Biochemist: The target is a DUF1934 domain-containing protein from Legeriomycetaceae.

Target sequence: MENLITVQGMALLEEGESDVVALVFRILGNAKKEYRNGYYVTSESYSVNGKAHVTVQVVRDNQYRMLVIKCIKGVSEIKRGRISLIGYMSEYDYPNGMLICGQYSEFYTLDTKDKNAVPVGGSAFNNSTQISLVVETVARM

Starting binder: MEDYPMEVSMRVYPLPNGRYDVIIEVKVAGHNVFQPPLVTKEELNSPETRRELIAEAKEAARSYAEWLERQ

In silico complex, binder last:
């Protein structure tokens, strides 16, 4: 209960890509995707044209890549973020993908037959009002 | 290798419910590895607890670096 309230509070306050990364780590913690539960959580951060870009990776210890998360600044970056996420999932064989900014998240799955990442139906969420569904979706992966 | 050079940093975010989000980042072998413990004020003020949290974060980073070498 308190952890979910905490994540909702962060979602209401987070706007930049670096703030979104903090939100992501809180979501992962509530979903139990951390080292104590057999997961590695890492990130890549780099600057392109003076803008920070952050990709978070979740890997199950001694197993395959599990989830890749593309953090975007806001909804204006959704189209570019989707392209980046889909490509990353296909290139590195991440079965699950997530695109997120402070107020919005959506989920992708990698089709194992053709290695194409496709949206998960019904899995586009408002982080402020639906954070428990976001956490539950990550937890089930 | 027994030792990996590591840089540890901690970010602390106070929360409305009297708890703290702590994000521990460990930079190792060109990677950033994160642990996001949720702690109370008493836990955060305990030097022993802080050492334990940092030690766990370093162990996670070491384990990740070793996993990468096996890939």
């Amino acid at each position: 209960m308190e952890n979910l309230i905490t994540v909702q509070g962060m979602a209401l306050l987070e706007e930049g890509e670096s703030d979104v990364v903090a939100l992501v780590f809180r979501i992962l913690g509530n979903a139990k995707k951390e080292y104590r539960n057999g997961y590695y959580v890492t990130s890549e951060s780099y600057s392109v044209n003076g803008k920070a870009h952050v990709t978070v990776q979740v890997v199950r210890d001694n197993q395959y890549r599990m989830l890749v998360i593309k953090c975007i600044k806001g909804v204006s970056e959704i189209k570019r973020g989707r392209i980046s996420l889909i490509g990353y999932m296909s290139e590195y064989d991440y079965p699950n993908g997530m695109l997120i900014c402070g107020q919005y998240s959506e989920f992708y799955t990698l089709d194992t037959k053709d290695k194409n990442a496709v949206p998960v139906g019904g899995s586009a969420f408002n982080n402020s009002t639906q954070i428990s569904l976001v956490v539950e979706t990550v937890a089930r992966m | 290798m027994e030792d990996y050079p590591m840089e540890v940093s901690m970010r602390v975010y106070p929360l409305p419910n009297g708890r703290y989000d702590v994000i521990i980042e460990v930079k190792v072998a060109g990677h950033n590895v994160f642990q996001p413990p949720l702690v109370t004020k008493e836990e955060l003020n305990s030097p022993e607890t802080r050492r334990e949290l940092i030690a766990e974060a370093k162990e996670a980073a070491r384990s990740y670096a070793e996993w990468l070498e096996r890939q």

Structural biologist: Every structure and binding outcome here is a computer prediction, not a measurement.

Biochemist: What does D21N+N32P do to the binder?

Structural biologist: These strand residues have no assignable partners, because the starting design has no reliable placement on the target. The mutant is predicted to bind worse, so the start remains the reference. It is equally unsettled, leaving no contacts to explain why.

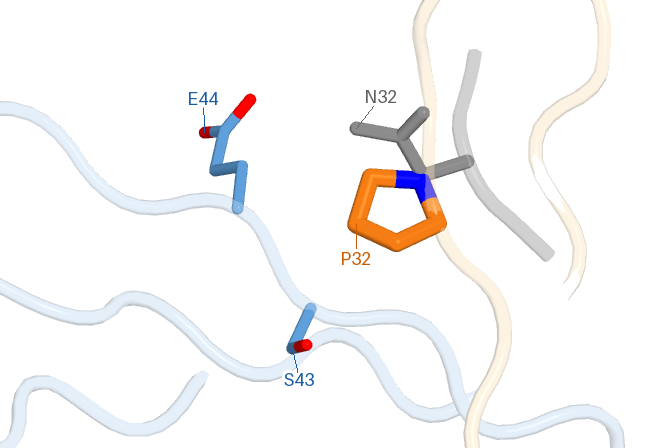
N32P near target S43 and E44, with the old side chain gray, the new one orange and target residues blue. Here and below, any dashes link polar atoms that lie close in one sampled model; the text counts only contacts that most of the models share.

Biochemist: And L38V+W67M?

Structural biologist: Loop residue L38 and second-helix residue W67 likewise lack defined partners. The mutant is far more likely to bind, by the model, and becomes the reference. V38 rests against target F25 and R26, and M67 against target Y40 and Q63. Smaller side chains may let the surfaces meet, though either replacement could be responsible.

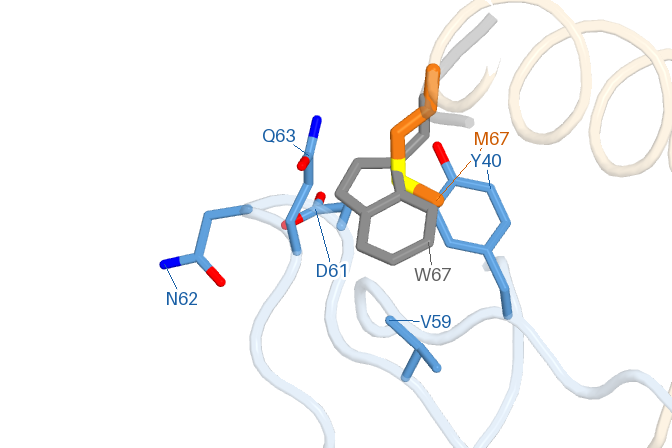
W67M beside target Y40, D61 and Q63.

Biochemist: What about Q35R+E59Q?

Structural biologist: Binder Q35, in the third strand, grazes target Y35, and helical E59 leans on that same tyrosine. The pair is predicted to be very damaging, and no dependable placement survives. Added positive charge near target R36 may be unwelcome.

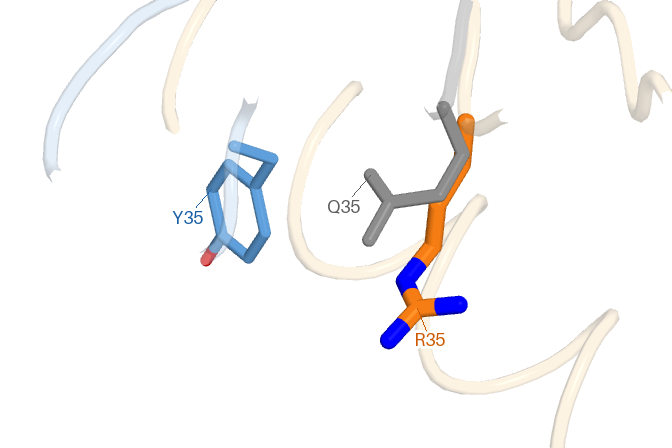
Q35R beside target Y35.

Biochemist: How does D21L fare?

Structural biologist: D21, in the second strand, forms a salt bridge with target R26. The mutant is predicted to bind much better and is the new reference. L21 contacts target A22 and R26, and the binder shifts, its N17 gaining a hydrogen bond to target T6. Leucine's fit against alanine and arginine's aliphatic stem probably outweighs the charge pair.

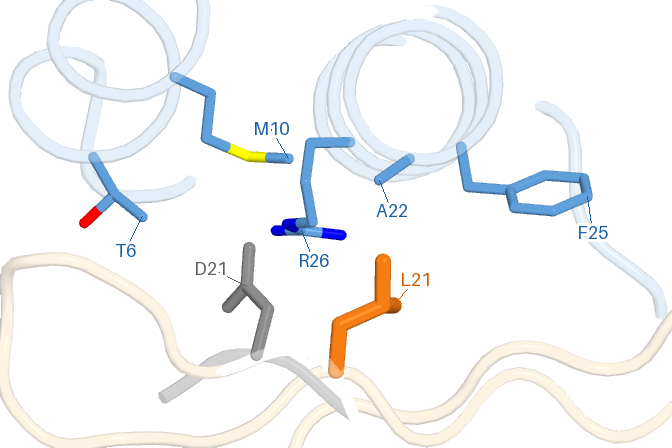
D21L among target A22, F25 and R26.

Biochemist: What happens with L15D+L68I?

Structural biologist: First-strand L15 covers target T6 and M10, while helical L68 meets target Q63. Predicted binding is far worse. D15 pairs with target R26, but I68 has no lasting partner, and the binder moves, losing its hydrogen bond to target T6. A salt bridge may be poor compensation for nonpolar packing.

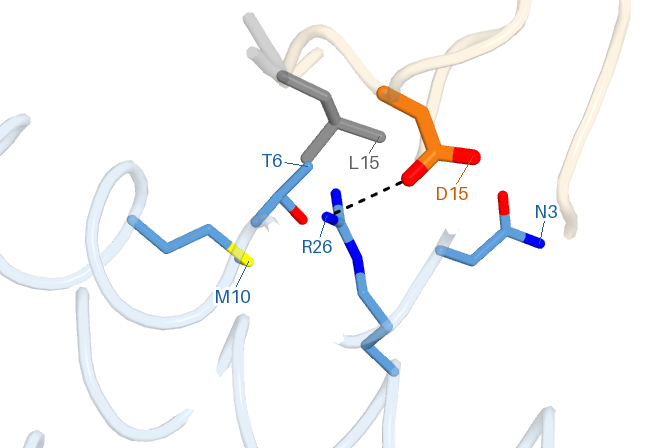
L15D near target T6, M10 and R26.

Biochemist: And Q35F+P36T?

Structural biologist: Binder Q35 only brushes target Y35, and loop residue P36 touches target F25. The pair is predicted to be advantageous and joins the reference. T36 keeps proline's partner, F35 lies against target Y35 and R36, and binder E56 gains contacts with both, including a salt bridge to the arginine. The ring plausibly fills this patch better, but its contribution isn't isolated.

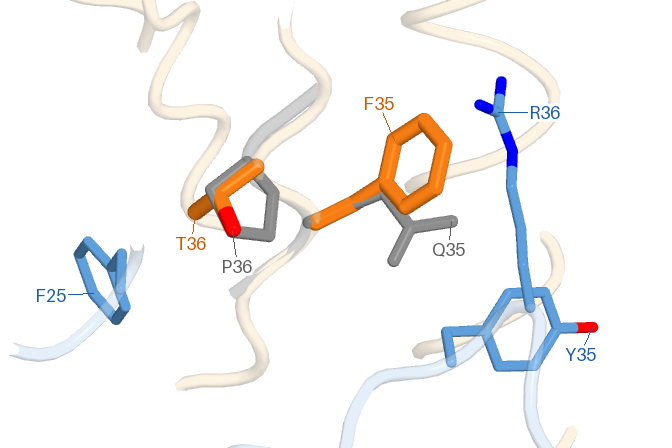
Q35F+P36T with target F25, Y35 and R36.

Biochemist: What does F34Y+A60F do?

Structural biologist: Third-strand F34 nestles among target F25, V41, T42, S43 and Y46, with a backbone hydrogen bond to V41. Helical A60 touches target Y35. The mutant is less likely to bind, by the model. Y34 loses target Y46, and F60 still meets target Y35, but binder E56 no longer does, perhaps through crowding.

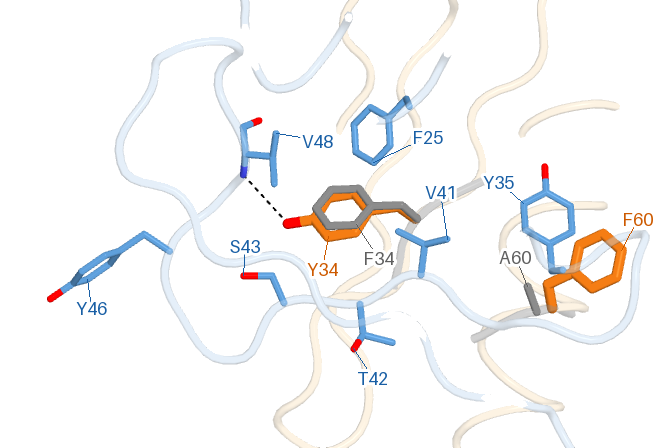
F34Y+A60F with target F25, Y35, V41 and Y46.

Biochemist: How about Y13D+L21I?

Structural biologist: First-strand Y13 spans target M10, D19 and A22, and L21 meets target A22 and R26. This is predicted to bind worse. D13 scarcely reaches target A22, I21 trades that alanine for target F25, and the shifted binder loses contacts with target T6 and M10. Removing a ring and putting an acid near target D19 could both hurt.

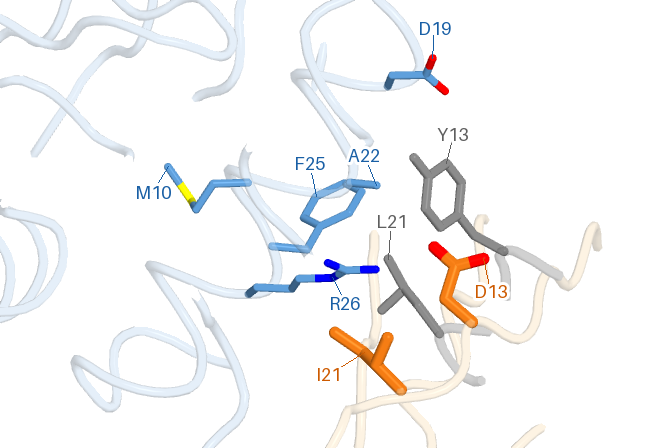
Y13D+L21I near target M10, D19, A22 and R26.

Biochemist: And E25H+F34H?

Structural biologist: Second-strand E25 touches target Y46, which also borders F34's pocket. The pair is predicted to be tolerated, with about the same outcome, so the reference stays. H25 has no persistent contact. H34 keeps most of phenylalanine's partners and hydrogen-bonds to target S43, suggesting that a polar ring can serve.

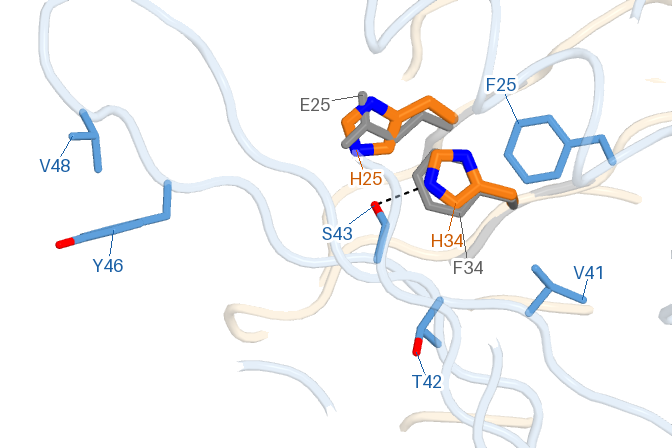
E25H+F34H with target F25, S43 and Y46.

Biochemist: What does L21P do?

Structural biologist: L21 sits against target A22 and R26. Proline is predicted to be damaging. It touches target T6 and R26 but misses A22, and, lacking a backbone NH, may also disturb the binder's strand.

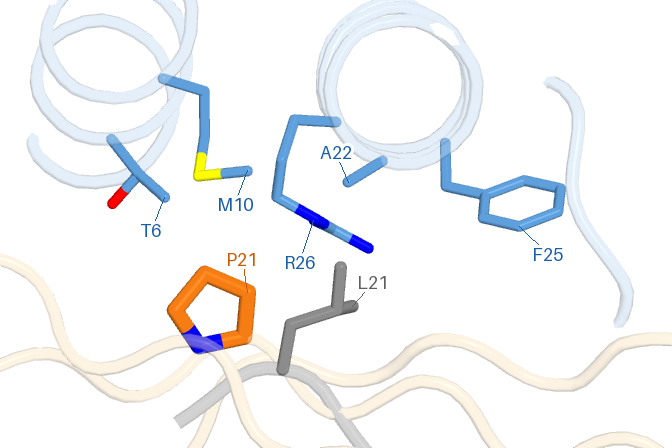
L21P near target T6, A22 and R26.

Biochemist: And L21R?

Structural biologist: From the same leucine contacts, this mutant is predicted to bind worse. R21 meets target F25 and R26, while binder Y13 and L15 lose partners. Like charges may repel, and every alternative modelled at this interface misses the A22 contact that leucine makes.

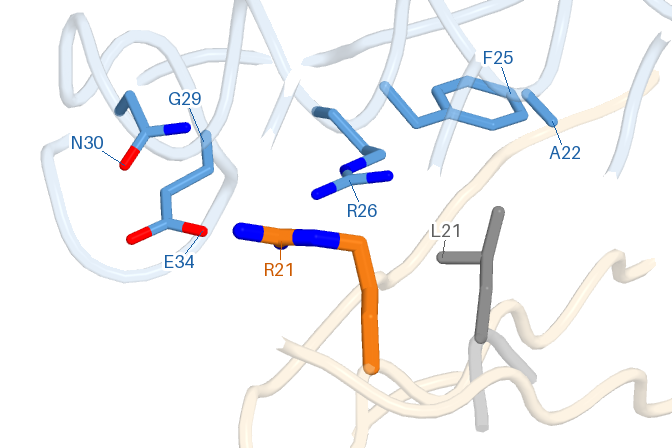
L21R near target A22, F25 and R26.

Biochemist: What about N17S+V33W?

Structural biologist: Loop residue N17 hydrogen-bonds to target T6, and third-strand V33 skims target V41 and T42. The mutant is much less likely to bind, by the model, and has no clear docking position. Serine may be too short, or tryptophan too bulky beside the target's strand.

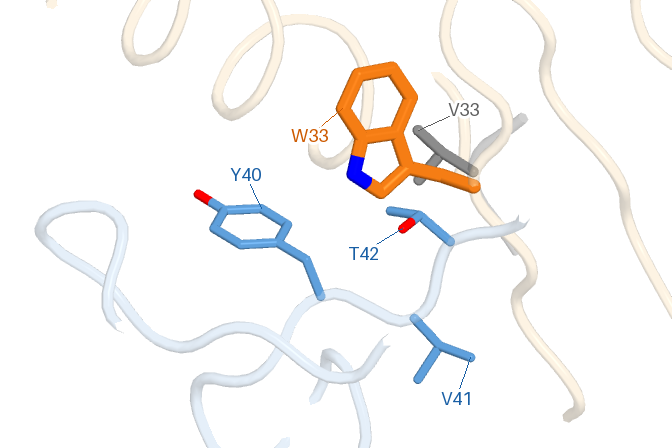
V33W overlaid on the reference complex, near target V41 and T42.

Biochemist: How does F34N+E56A fare?

Structural biologist: F34 fills the pocket between target F25 and V41, and helical E56 contacts target Y35 and R36. Predicted binding is much worse. The binder docks differently: N34 touches target L12, its backbone bonding to S43 instead of V41, while A56 meets target Y35 and Y40. Losing the ring, the salt bridge or both probably unseats it.

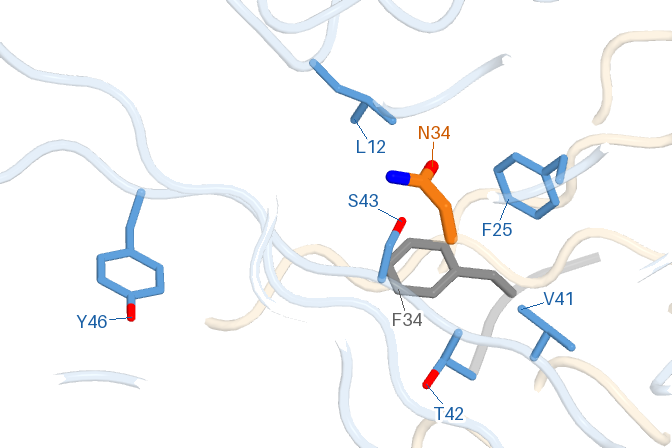
F34N with target L12, F25, V41 and S43.

Biochemist: And F34W alone?

Structural biologist: Phenylalanine touches target F25, Y46 and the V41 to S43 stretch. Tryptophan is predicted to be neutral, so the reference keeps F34. W34 preserves the backbone bond and exchanges the Y46 contact for a hydrogen bond to target S43, apparently an even trade.

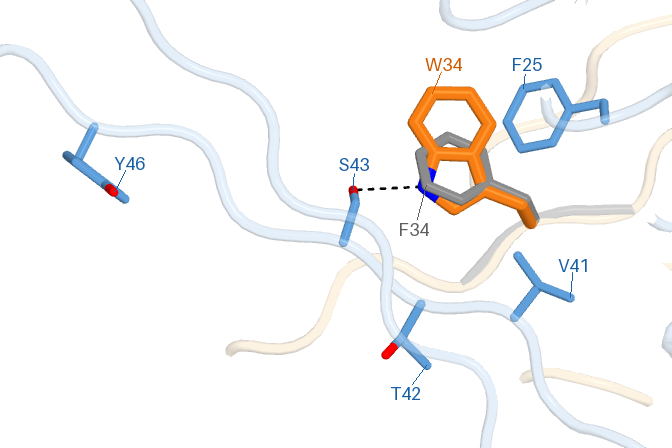
F34W among target F25, V41, S43 and Y46.

Biochemist: What happens with P16I+Y64D?

Structural biologist: Loop residue P16 rests on target G9, and helical Y64 on target Y40 and T42. The pair is predicted to be severely damaging, leaving the binder's position uncertain. Aspartate cannot replace a ring's broad surface, and removing proline may loosen the loop.

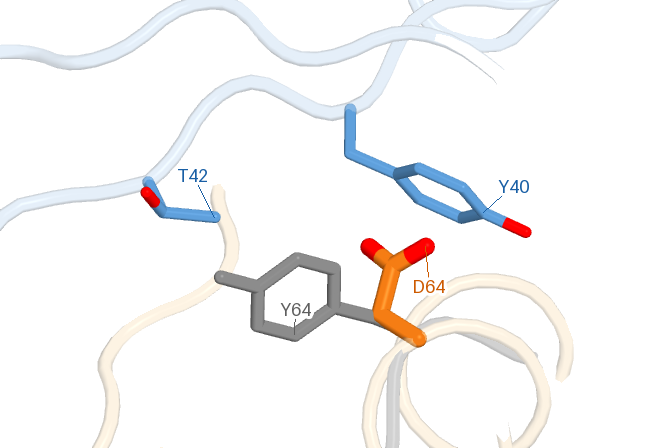
Y64D overlaid on the reference complex, beside target Y40 and T42.

Biochemist: And P16V+L53A?

Structural biologist: P16 lies against target G9, while helical L53 just reaches target R36. The mutant is predicted to bind worse. V16 only grazes target T6 and G9, A53 has no regular partner, and binder N17 loses its hydrogen bond. Proline may hold that loop in shape, although shortening L53 could also matter.

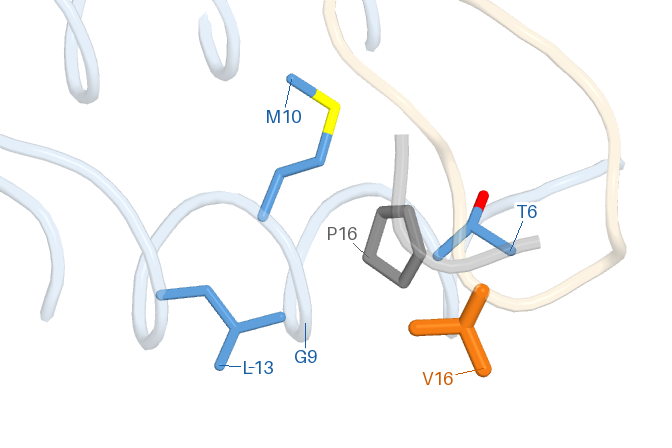
P16V near target T6 and G9.

Biochemist: What about I23W+V33H?

Structural biologist: Second-strand I23 touches target F25, and V33 lightly contacts target V41 and T42. The model makes this mutant far less likely to bind and cannot place it reliably. Either larger side chain might crowd the interface.

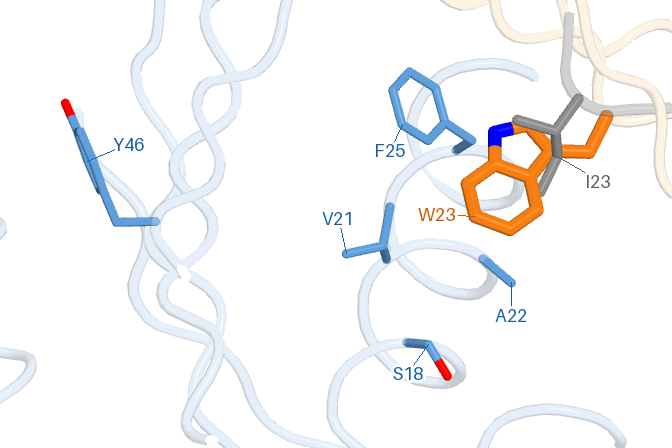
I23W near target A22, F25 and Y46.

Biochemist: Which design comes out best?

Structural biologist: The one carrying D21L+Q35F+P36T+L38V+W67M, which is predicted to bind far better than the start, with a confidently modelled interface.

Its sequence: MEDYPMEVSMRVYPLPNGRYLVIIEVKVAGHNVFFTPVVTKEELNSPETRRELIAEAKEAARSYAEMLERQ

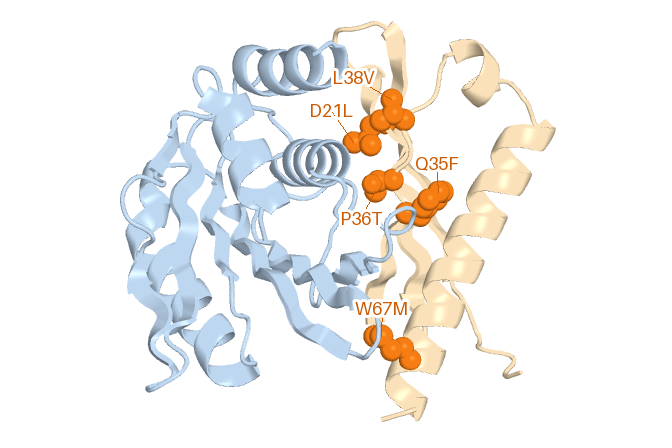
The final complex, with the target pale blue, the binder pale orange and side chains differing from the start as orange spheres.

Biochemist: So what does this target want from a binder?

Structural biologist: The predictions favor nonpolar packing across its helices and neighboring strands. The clearest preference is leucine at binder position 21, against target A22 and R26. Binder Y13, L15, P16 and N17 extend that surface across target T6, G9 and M10. Position 34 appears to suit a ring, whether phenylalanine, tryptophan or histidine, with its backbone bonded to target V41. Binder F35 and E56 engage target Y35 and R36, T36 and V38 meet target F25 and R26 respectively, and binder Y64 and M67 cover target Y40.

The predictions disfavor aspartate, proline or arginine at binder position 21. With less certainty, since these replacements come in pairs, they also argue against acids at 13, 15 and 64, arginine at 35, losing P16, and extra bulk at 23, 33 and 60.